# A nanobody against 3-oxoadipate enol-lactonase

The surface covered by this nanobody lay near the C-terminal end of its target, 3-oxoadipate enol-lactonase from Comamonas. It consisted of a beta strand with neighbouring loops and helices, and it offered exposed backbone groups, hydrophobic side chains and a few polar partners.

Target sequence: MPTVHLNQNHIHYAFDETAGADKPVLVLSNSLGTSMSMWEPQRPLFAHYRVLRYDTRGHGGSSSDPGPYTMAQLGQDVIALMDHLGIAKAHFCGLSMGGMVGIHLAIHAADRFDKLVLANTNAHTASPQFWQARITTLRSEGGIANIADGVMARFFSPEFTLLHSDTVARFKADMLATSLAGYTACCAAIRDMDFRAGLPNIANPVLVIVGNKDQAAPPEHGQFIANQVQSGAVLALDAAHISNVEAADAFSQAVQRFLG

Starting nanobody: EVQLVESGGGVVQPGRSLRLSCAASGFTVSRHIIHWVRQAPGKGLEWIGNIFLGGITDYNPSLKSLVTISRDDSTNTLYLQMNSLRAEDTAIYYCARNLLFGGDGSVSSGYWGKGTLVTVSS

Structure prediction before any mutation:
């Protein structure tokens, strides 16, 4: 997996171009506490798009400089990566924190993107206090392990966890392997973001995906985004927070149908 | 102000066809997903289908052979064509923007029209 030094940091990425040079680029942007491997169930899309995956700052093989981070910094990492690879324009699909990055990019770098898929996400952090309490808990003895089980319970429905415990265990392992400093720095970016005022300025076509069982980013938050952007739709999947995994086929089909 | 206004309802004989209209104002219909739903007397809401941003349609499988959704971007209007109408098609018909449908028949808030009544009279 190649690594590039961007913005005084390095970004670990994978760029699958097997679809062919004439296919559009699709950037996939991750949820907090995951790696680019979260998108493995989306391999059917790799037949139709040149797919760019990366590890978010503070995660996986990417640099973990001390925080706090901002959504602007996380968004600039995407732009710097696209510039390094000579990608002038791409589609974007982000889930949760990756969706927040997508909203930032659609407001501040709209000319670099065509269509955006924003999954299981919010335009505004309704409880900054929750995220500050999360940062405090992360700084106590045990670190990420203090919150991992609670996070997994929101990532996946009880039904999925029962039937696919090996998958949930892999996501928990990825979360536990994440840099404490990087995870905590990303929590600050989520705590502090509010994109509501910018949503009406987004002219790019947007598909919002929500999970019917998502307690971390409830469906009404996605409906709000879709109603505020100039060209928005919202679709619900039968899933909790990590809907690209829990409802992988429906997720991939919705993305492909929207992107064309 | 976002508004949706349904029209074209009325009394129709069984076996006939009817076309309903949904005139939109305050937004461009081609930039949002728009749904048709109906509510028969004493029943919950039933999803009929939708039209996506690019003009792609999806339908309730039980109604797919009986209905067609279309859009005229020049008049900012959607249509629901219904064929071979039967008494059970008697309902109030609504169009709605960016609707979320719950599995228990509940819906989240969206932008709704007031509905148009279709009565299939034997």
């Amino acid at each position: 997996m190649p690594t590039v030094h961007l913005n005084q940091n390095h970004i670990h990425y994978a760029f699958d171009e097997t679809a062919g040079a004439d296919k559009p680029v699709l950037v996939l942007s991750n949820s907090l506490g995951t790696s680019m491997s979260m998108w493995e169930p989306q391999r059917p899309l790799f037949a139709h798009y040149r797919v760019l995956r990366y590890d978010t700052r503070g995660h996986g093989g990417s640099s973990s400089d001390p925080g706090p981070y901002t959504m602007a910094q996380l968004g600039q990492d995407v732009i710097a990566l696209m510039d390094h690879l000579g990608i002038a324009k791409a589609h974007f699909c982000g889930l949760s924190m990756g969706g927040m990055v997508g909203i930032h990019l659609a407001i501040h770098a709209a000319d670099r993107f065509d269509k955006l898929v924003l999954a299981n996400t919010n335009a505004h952090t309704a409880s900054p206090q929750f995220w500050q309490a999360r940062i405090t808990t992360l700084r106590s003895e045990g670190g990420i392990a203090n919150i991992a089980d609670g996070v997994m319970a929101r990532f996946f429905s009880p039904e999925f966890t029962l039937l696919h415990s090996d998958t949930v265990a892999r996501f928990k392992a990825d979360m536990l392997a994440t840099s404490l400093a990087g995870y905590t720095a990303c929590c600050a970016a989520i705590r502090d973001m509010d994109f509501r005022a910018g949503l009406p300025n987004i002219a790019n076509p947007v598909l919002v995906i929500v999970g019917n069982k998502d307690q971390a980013a409830p469906p009404e938050h996605g409906q709000f985004i879709a109603n505020q952007v100039q060209s928005g739709a919202v679709l619900a999947l039968d899933a909790a927070h990590i809907s690209n995994v829990e409802a992988a086929d429906a997720f991939s089909q919705a993305v492909q149908r929207f992107l064309g | 102000e976002v508004q949706l206004v349904e029209s074209g309802g009325g009394v129709v004989q069984p076996g006939r066809s009817l076309r309903l209209s949904c005139a939109a104002s305050g937004f461009t219909v081609s930039r949002h997903i728009i749904h048709w739903v109906r509510q028969a007397p004493g029943k919950g809401l039933e999803w009929i289908g939708n039209i996506f941003l690019g003009g792609i349609t999806d339908y309730n499988p039980s109604l797919k052979s009986l209905v067609t959704i279309s859009r005229d971007d020049s008049t900012n209007t959607l249509y629901l064509q219904m064929n071979s109408l039967r008494a059970e098609d008697t309902a109030i018909y609504y169009c709605a923007r960016n609707l979320l449908f719950g599995g228990d028949g509940s819906v989240s808030s969206g932008y709704w029209g007031k509905g148009t009544l279709v009565t299939v009279s034997s």

Residues are numbered sequentially along each chain, not by an antibody scheme. All structures and effects described here came from computation, and none was measured in an experiment.

In the starting design, the binder's CDR1 loop lay against target residues Q230 to A233, where a loop runs into the strand. CDR2 reached the target helix carrying R257 and F258, and CDR3 covered the helical residues P219, Q223 and N227. Each variant was made from the best design so far, the incumbent, and compared with it.

## The hydrophobic contacts of CDR3 and CDR2

The first variant changed L to R at binder position 100, in CDR3, where the leucine rested against target P219, Q223 and V234. The result was a large loss of predicted affinity. No reliable bound structure emerged, so the cause was uncertain. In this background, a flexible, charged side chain may have been unable to make up for the leucine's packing.

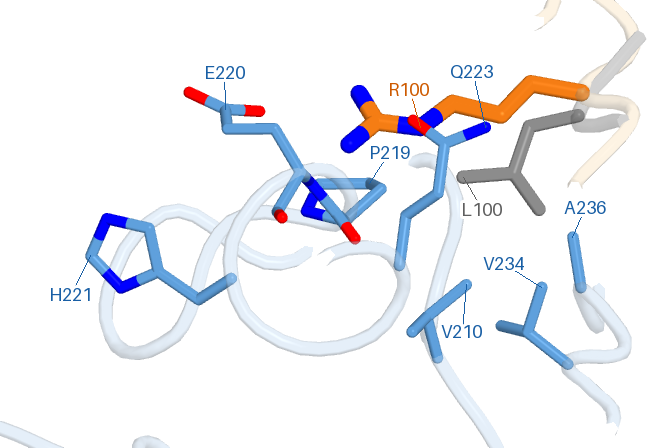
L to R at position 100, overlaid on the incumbent's pose near target P219, Q223 and V234, with the old side chain gray, the new one orange and target residues blue. The close-ups each come from a single predicted structure, whose polar contacts are dashed; the description keeps to bonds found in a majority of the models.

The next change was L to P at position 53, a CDR2 residue in contact with target A233. In this binder, proline was predicted to reduce binding sharply, and the complex could not be modelled with confidence. Proline restricts the backbone and lacks an amide hydrogen, so it may have distorted the loop as well as shortening its reach.

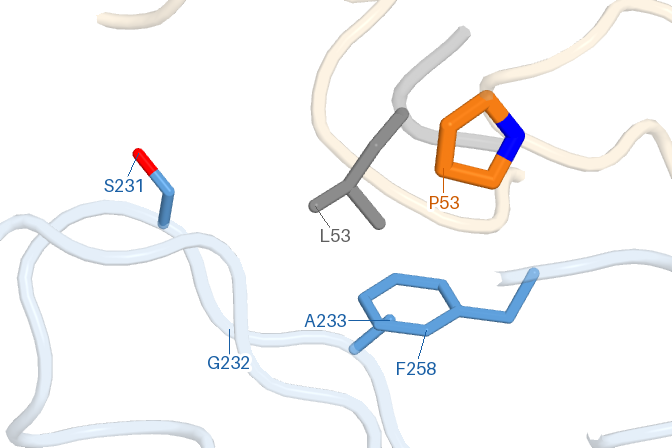
L to P at position 53, beside target S231, G232, A233 and F258.

The third variant combined F to W at position 52 with L to R at position 100. The phenylalanine had touched target L207, L235 and F258, and the leucine P219, Q223 and V234. The model indicated that the pair strengthened the interface, and this variant became the incumbent.

Binder W52 lay against target A254, R257 and F258, while R100 touched P219, V234 and A236 and hydrogen-bonded to Q223. Elsewhere, binder L53 moved from target A233 to F258, and H32 gained contact with S231. Binder R31 exchanged a hydrogen bond to the target backbone at G232 for one at A203, and R97 lost its bond to the backbone of N227. Since the arginine alone had been harmful, the larger indole ring probably favored a seating that could accommodate it. Tryptophan was not tried alone, so whether the arginine added anything remained unknown.

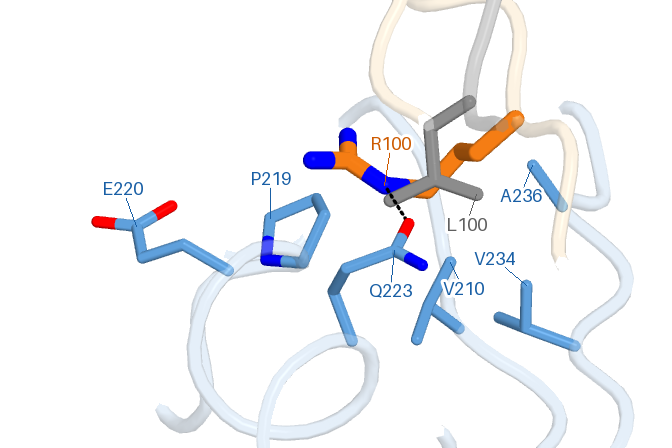
L to R at position 100 in the double variant, among target P219, Q223, V234 and A236.

## The central strand and its flanking helices

Two CDR3 changes then came together, N to S at position 98 and G to L at position 110. The asparagine hydrogen-bonded to target N227 and the backbone of A226, and through its own backbone to Q223. The glycine only grazed Q223 and N227. With both changes installed, the nanobody was expected to be a far inferior binder, and its placement was uncertain. Serine may have been too short, or leucine too bulky, but the two effects could not be separated.

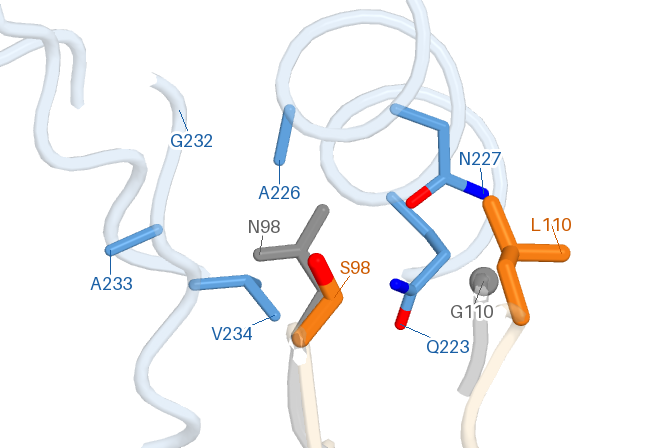
N to S at position 98 and G to L at position 110, overlaid on the incumbent's pose near target Q223, A226 and N227.

In CDR1, I to Y at position 33 replaced a side chain that sat against target A233. In predicted binding, this variant was severely impaired. There was no dependable structure to inspect, but a long phenolic side chain plausibly did not fit where isoleucine met the strand.

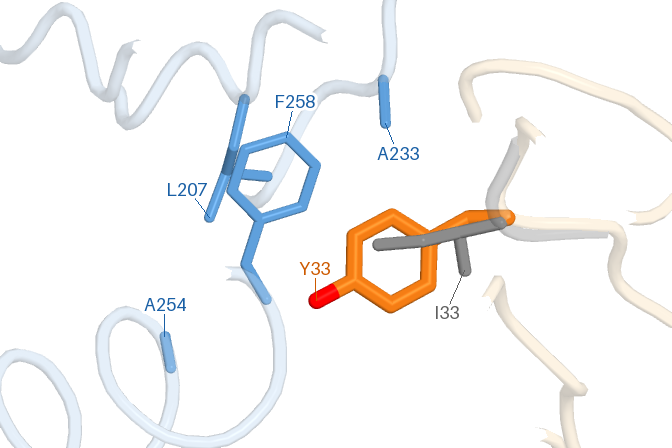
I to Y at position 33, overlaid on the incumbent's pose near target L207, A233 and F258.

W to Y at position 52 altered the ring lying against target A254, R257 and F258. Predicted affinity fell steeply, and no clear binding arrangement was found. Tyrosine offers less nonpolar surface and adds a hydroxyl that needs a partner, which may have suited this patch poorly.

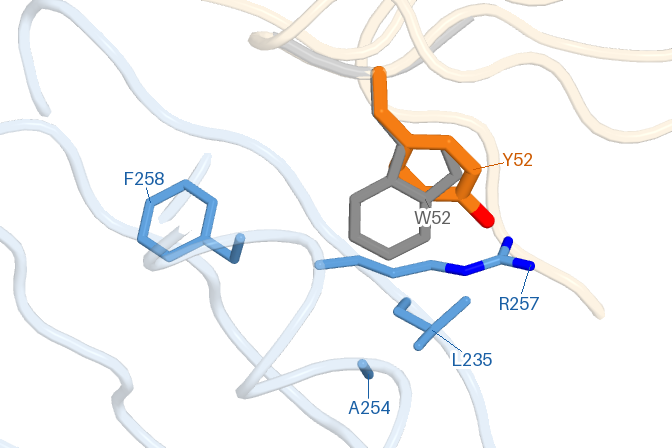
W to Y at position 52, overlaid on the incumbent's pose near target L235, A254, R257 and F258.

## CDR3 around target Q223

S to M at position 108 lengthened a residue that only brushed target Q223. The change made little difference to predicted binding and was not kept. Methionine found no lasting partner, although binder S109 now lay against target Q223 and Y111 against N227. The extra hydrophobic surface apparently went unused.

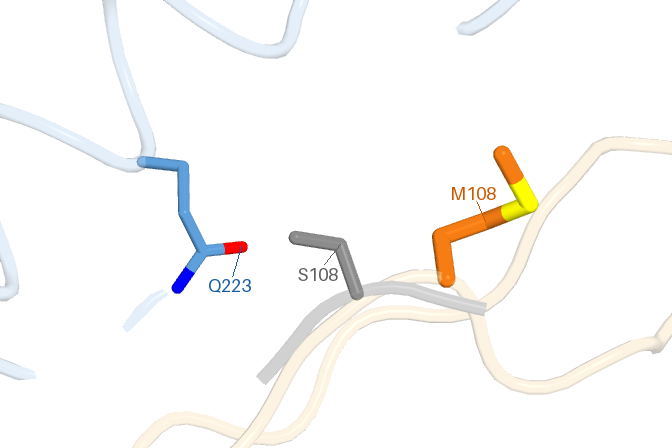
S to M at position 108, near target Q223.

N to G at position 98 removed the side chain from the residue bonded to target Q223, A226 and N227. According to the model, this greatly weakened the interface, leaving no trustworthy pose. Loss of the amide's hydrogen bonds, greater backbone freedom, or both could have been responsible.

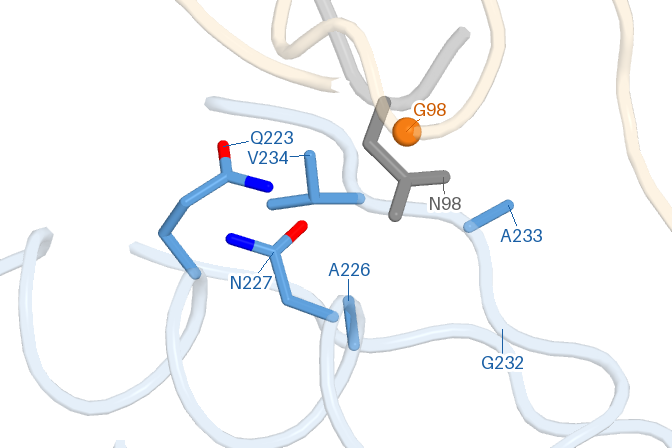
N to G at position 98, beside target Q223, A226, N227 and G232.

S to G at position 109 removed a side chain from a residue in marginal contact with target Q223. With glycine installed, the nanobody was predicted to be a superior binder, and it became the incumbent. G109 still made only glancing contact with Q223, and binder R100 lost its packing against target V234, so the contacts did not explain the gain. Glycine may have allowed CDR3 a less strained conformation.

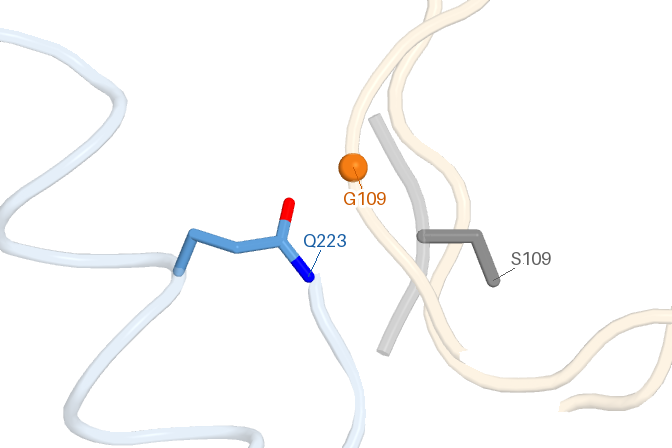
S to G at position 109, near target Q223.

## CDR1 and the target's loops

H to S at position 32 shortened a side chain that hydrogen-bonded to the backbone of target G232. The variant's computed binding was much poorer, and its contacts could not be assigned. Serine can also donate a hydrogen bond, but it probably could not span the same distance.

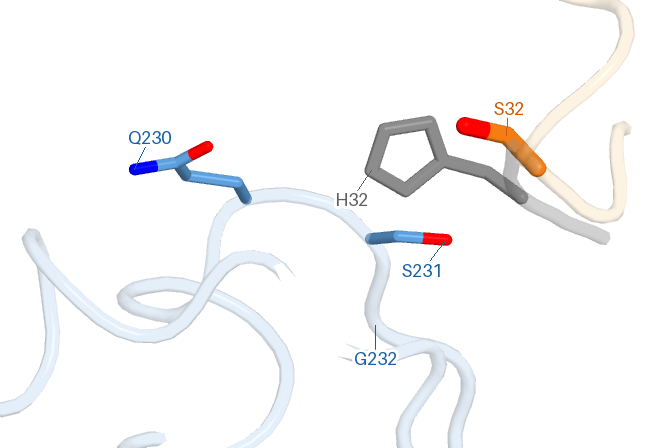
H to S at position 32, overlaid on the incumbent's pose near target Q230, S231 and G232.

R to D at position 31 reversed a charge. The arginine had bonded to the backbone of target A203, lain along Q230 and S231, and bonded to S231 through its own backbone. A large loss of predicted affinity followed, with no well-defined complex. Aspartate is short and cannot normally donate hydrogen bonds to backbone carbonyls, so it was unlikely to replace the link to A203.

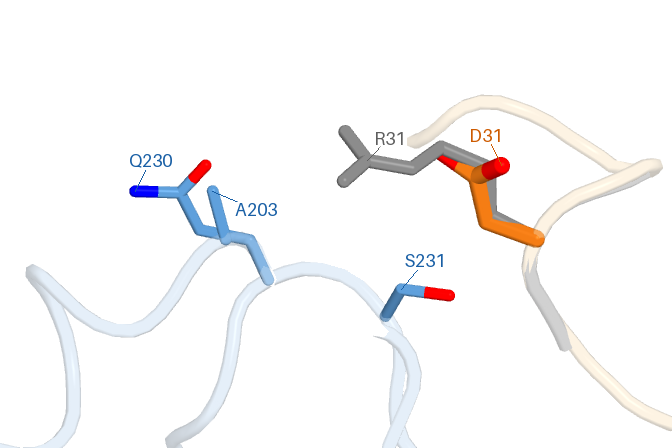
R to D at position 31, overlaid on the incumbent's pose near target A203, Q230 and S231.

## The helices bearing target R257 and Q223

W to Y at position 52 was tried again, now in the incumbent carrying G109, where the tryptophan touched target R257 and F258. In this binder too, tyrosine was predicted to reduce binding greatly, and no reliable pose resulted. Agreement across two backgrounds suggested that the site favored the size or shape of the indole, and that being aromatic was not enough.

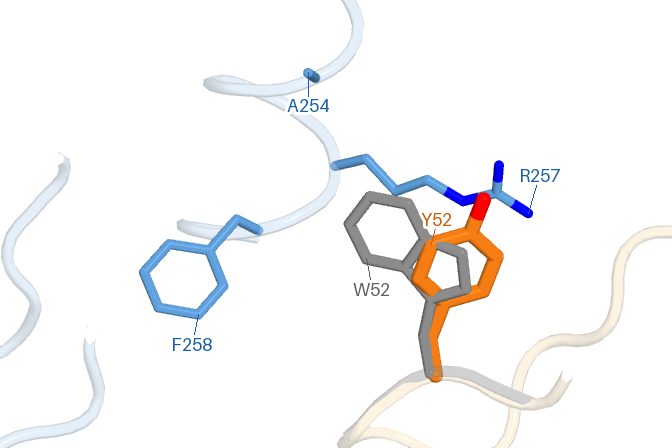
W to Y at position 52, overlaid on the incumbent's pose near target A254, R257 and F258.

N to F at position 98 replaced a residue that, in this incumbent, bonded to target Q223 through its backbone. The model indicated a much weaker interface and could not place the binder with confidence. Phenylalanine could in principle keep a backbone bond, so crowding or loss of the amide was the likelier cause. Together with the glycine and serine-containing variants, this suggested a need for a medium-sized polar side chain.

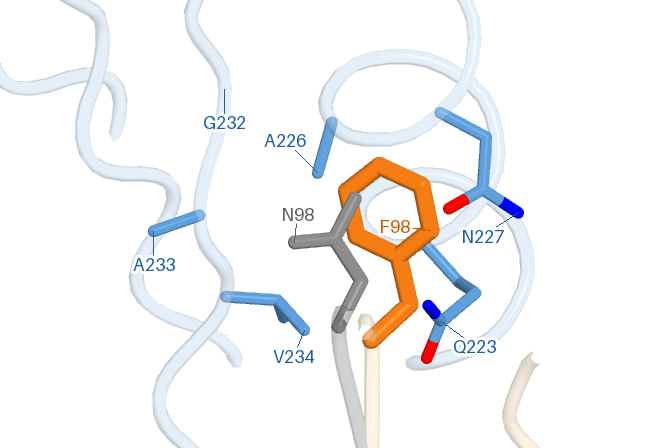
N to F at position 98, overlaid on the incumbent's pose near target Q223, A226, N227 and V234.

T to D at position 57 put a negative charge on a CDR2 residue that scarcely reached target R257. With aspartate installed, the nanobody was expected to bind far less well. No convincing complex was available to explain why. The new charge may have disturbed the neighbouring binder D58, already paired with R257, or the local backbone may have depended on the branched threonine.

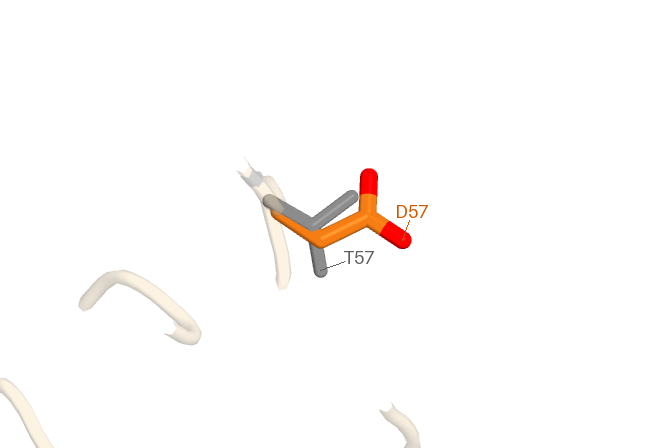
T to D at position 57, overlaid on the incumbent's pose, with no target residue close enough to be drawn.

I to T at position 56 made a polar residue of one that rested against target R257. In predicted binding, this variant was improved, and it became the incumbent. Threonine formed a hydrogen bond with R257. It probably suited the site because it kept isoleucine's beta branching while giving the arginine a polar partner.

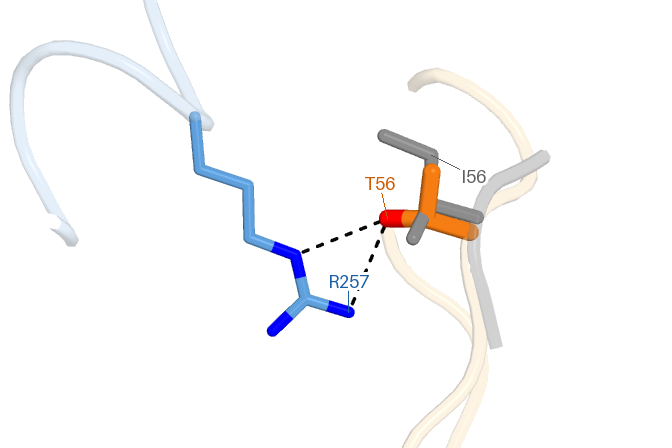
I to T at position 56, beside target R257.

## The interface as a whole

The best design carried F to W at position 52, I to T at position 56, L to R at position 100 and S to G at position 109. Its predicted binding was far better than that of the starting nanobody, and its interface was modelled with confidence.

Final nanobody: EVQLVESGGGVVQPGRSLRLSCAASGFTVSRHIIHWVRQAPGKGLEWIGNIWLGGTTDYNPSLKSLVTISRDDSTNTLYLQMNSLRAEDTAIYYCARNLRFGGDGSVSGGYWGKGTLVTVSS

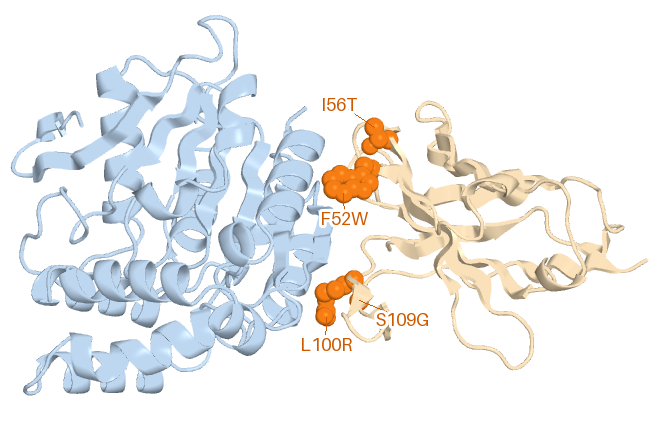
The final complex, with the target pale blue, the binder pale orange and side chains that differ from the start shown as orange spheres.

Along the target's strand and loops, the predictions favored side chains long enough to donate hydrogen bonds to exposed backbone. Binder R31 reached target A203, H32 reached Q230 and G232, and N98 reached G232 while its own backbone bonded to Q223. A compact hydrophobic residue, binder I33, suited target A233.

At the C-terminal helix, they favored a broad ring with polar groups beside it. Binder W52 covered target L235, R257 and F258, and L53 added contact with F258. Binder T56 and D58 held R257 by a hydrogen bond and a salt bridge, respectively. Across the site, binder R100 met target P219 and Q223 but was acceptable only in designs with W52. Glycine was preferred to serine at position 109, and extra length at 108 brought no clear benefit.

The predictions argued against aspartate at binder position 31 or 57, serine at 32, tyrosine at 33 or 52, proline at 53, and either glycine or a bulky ring at 98.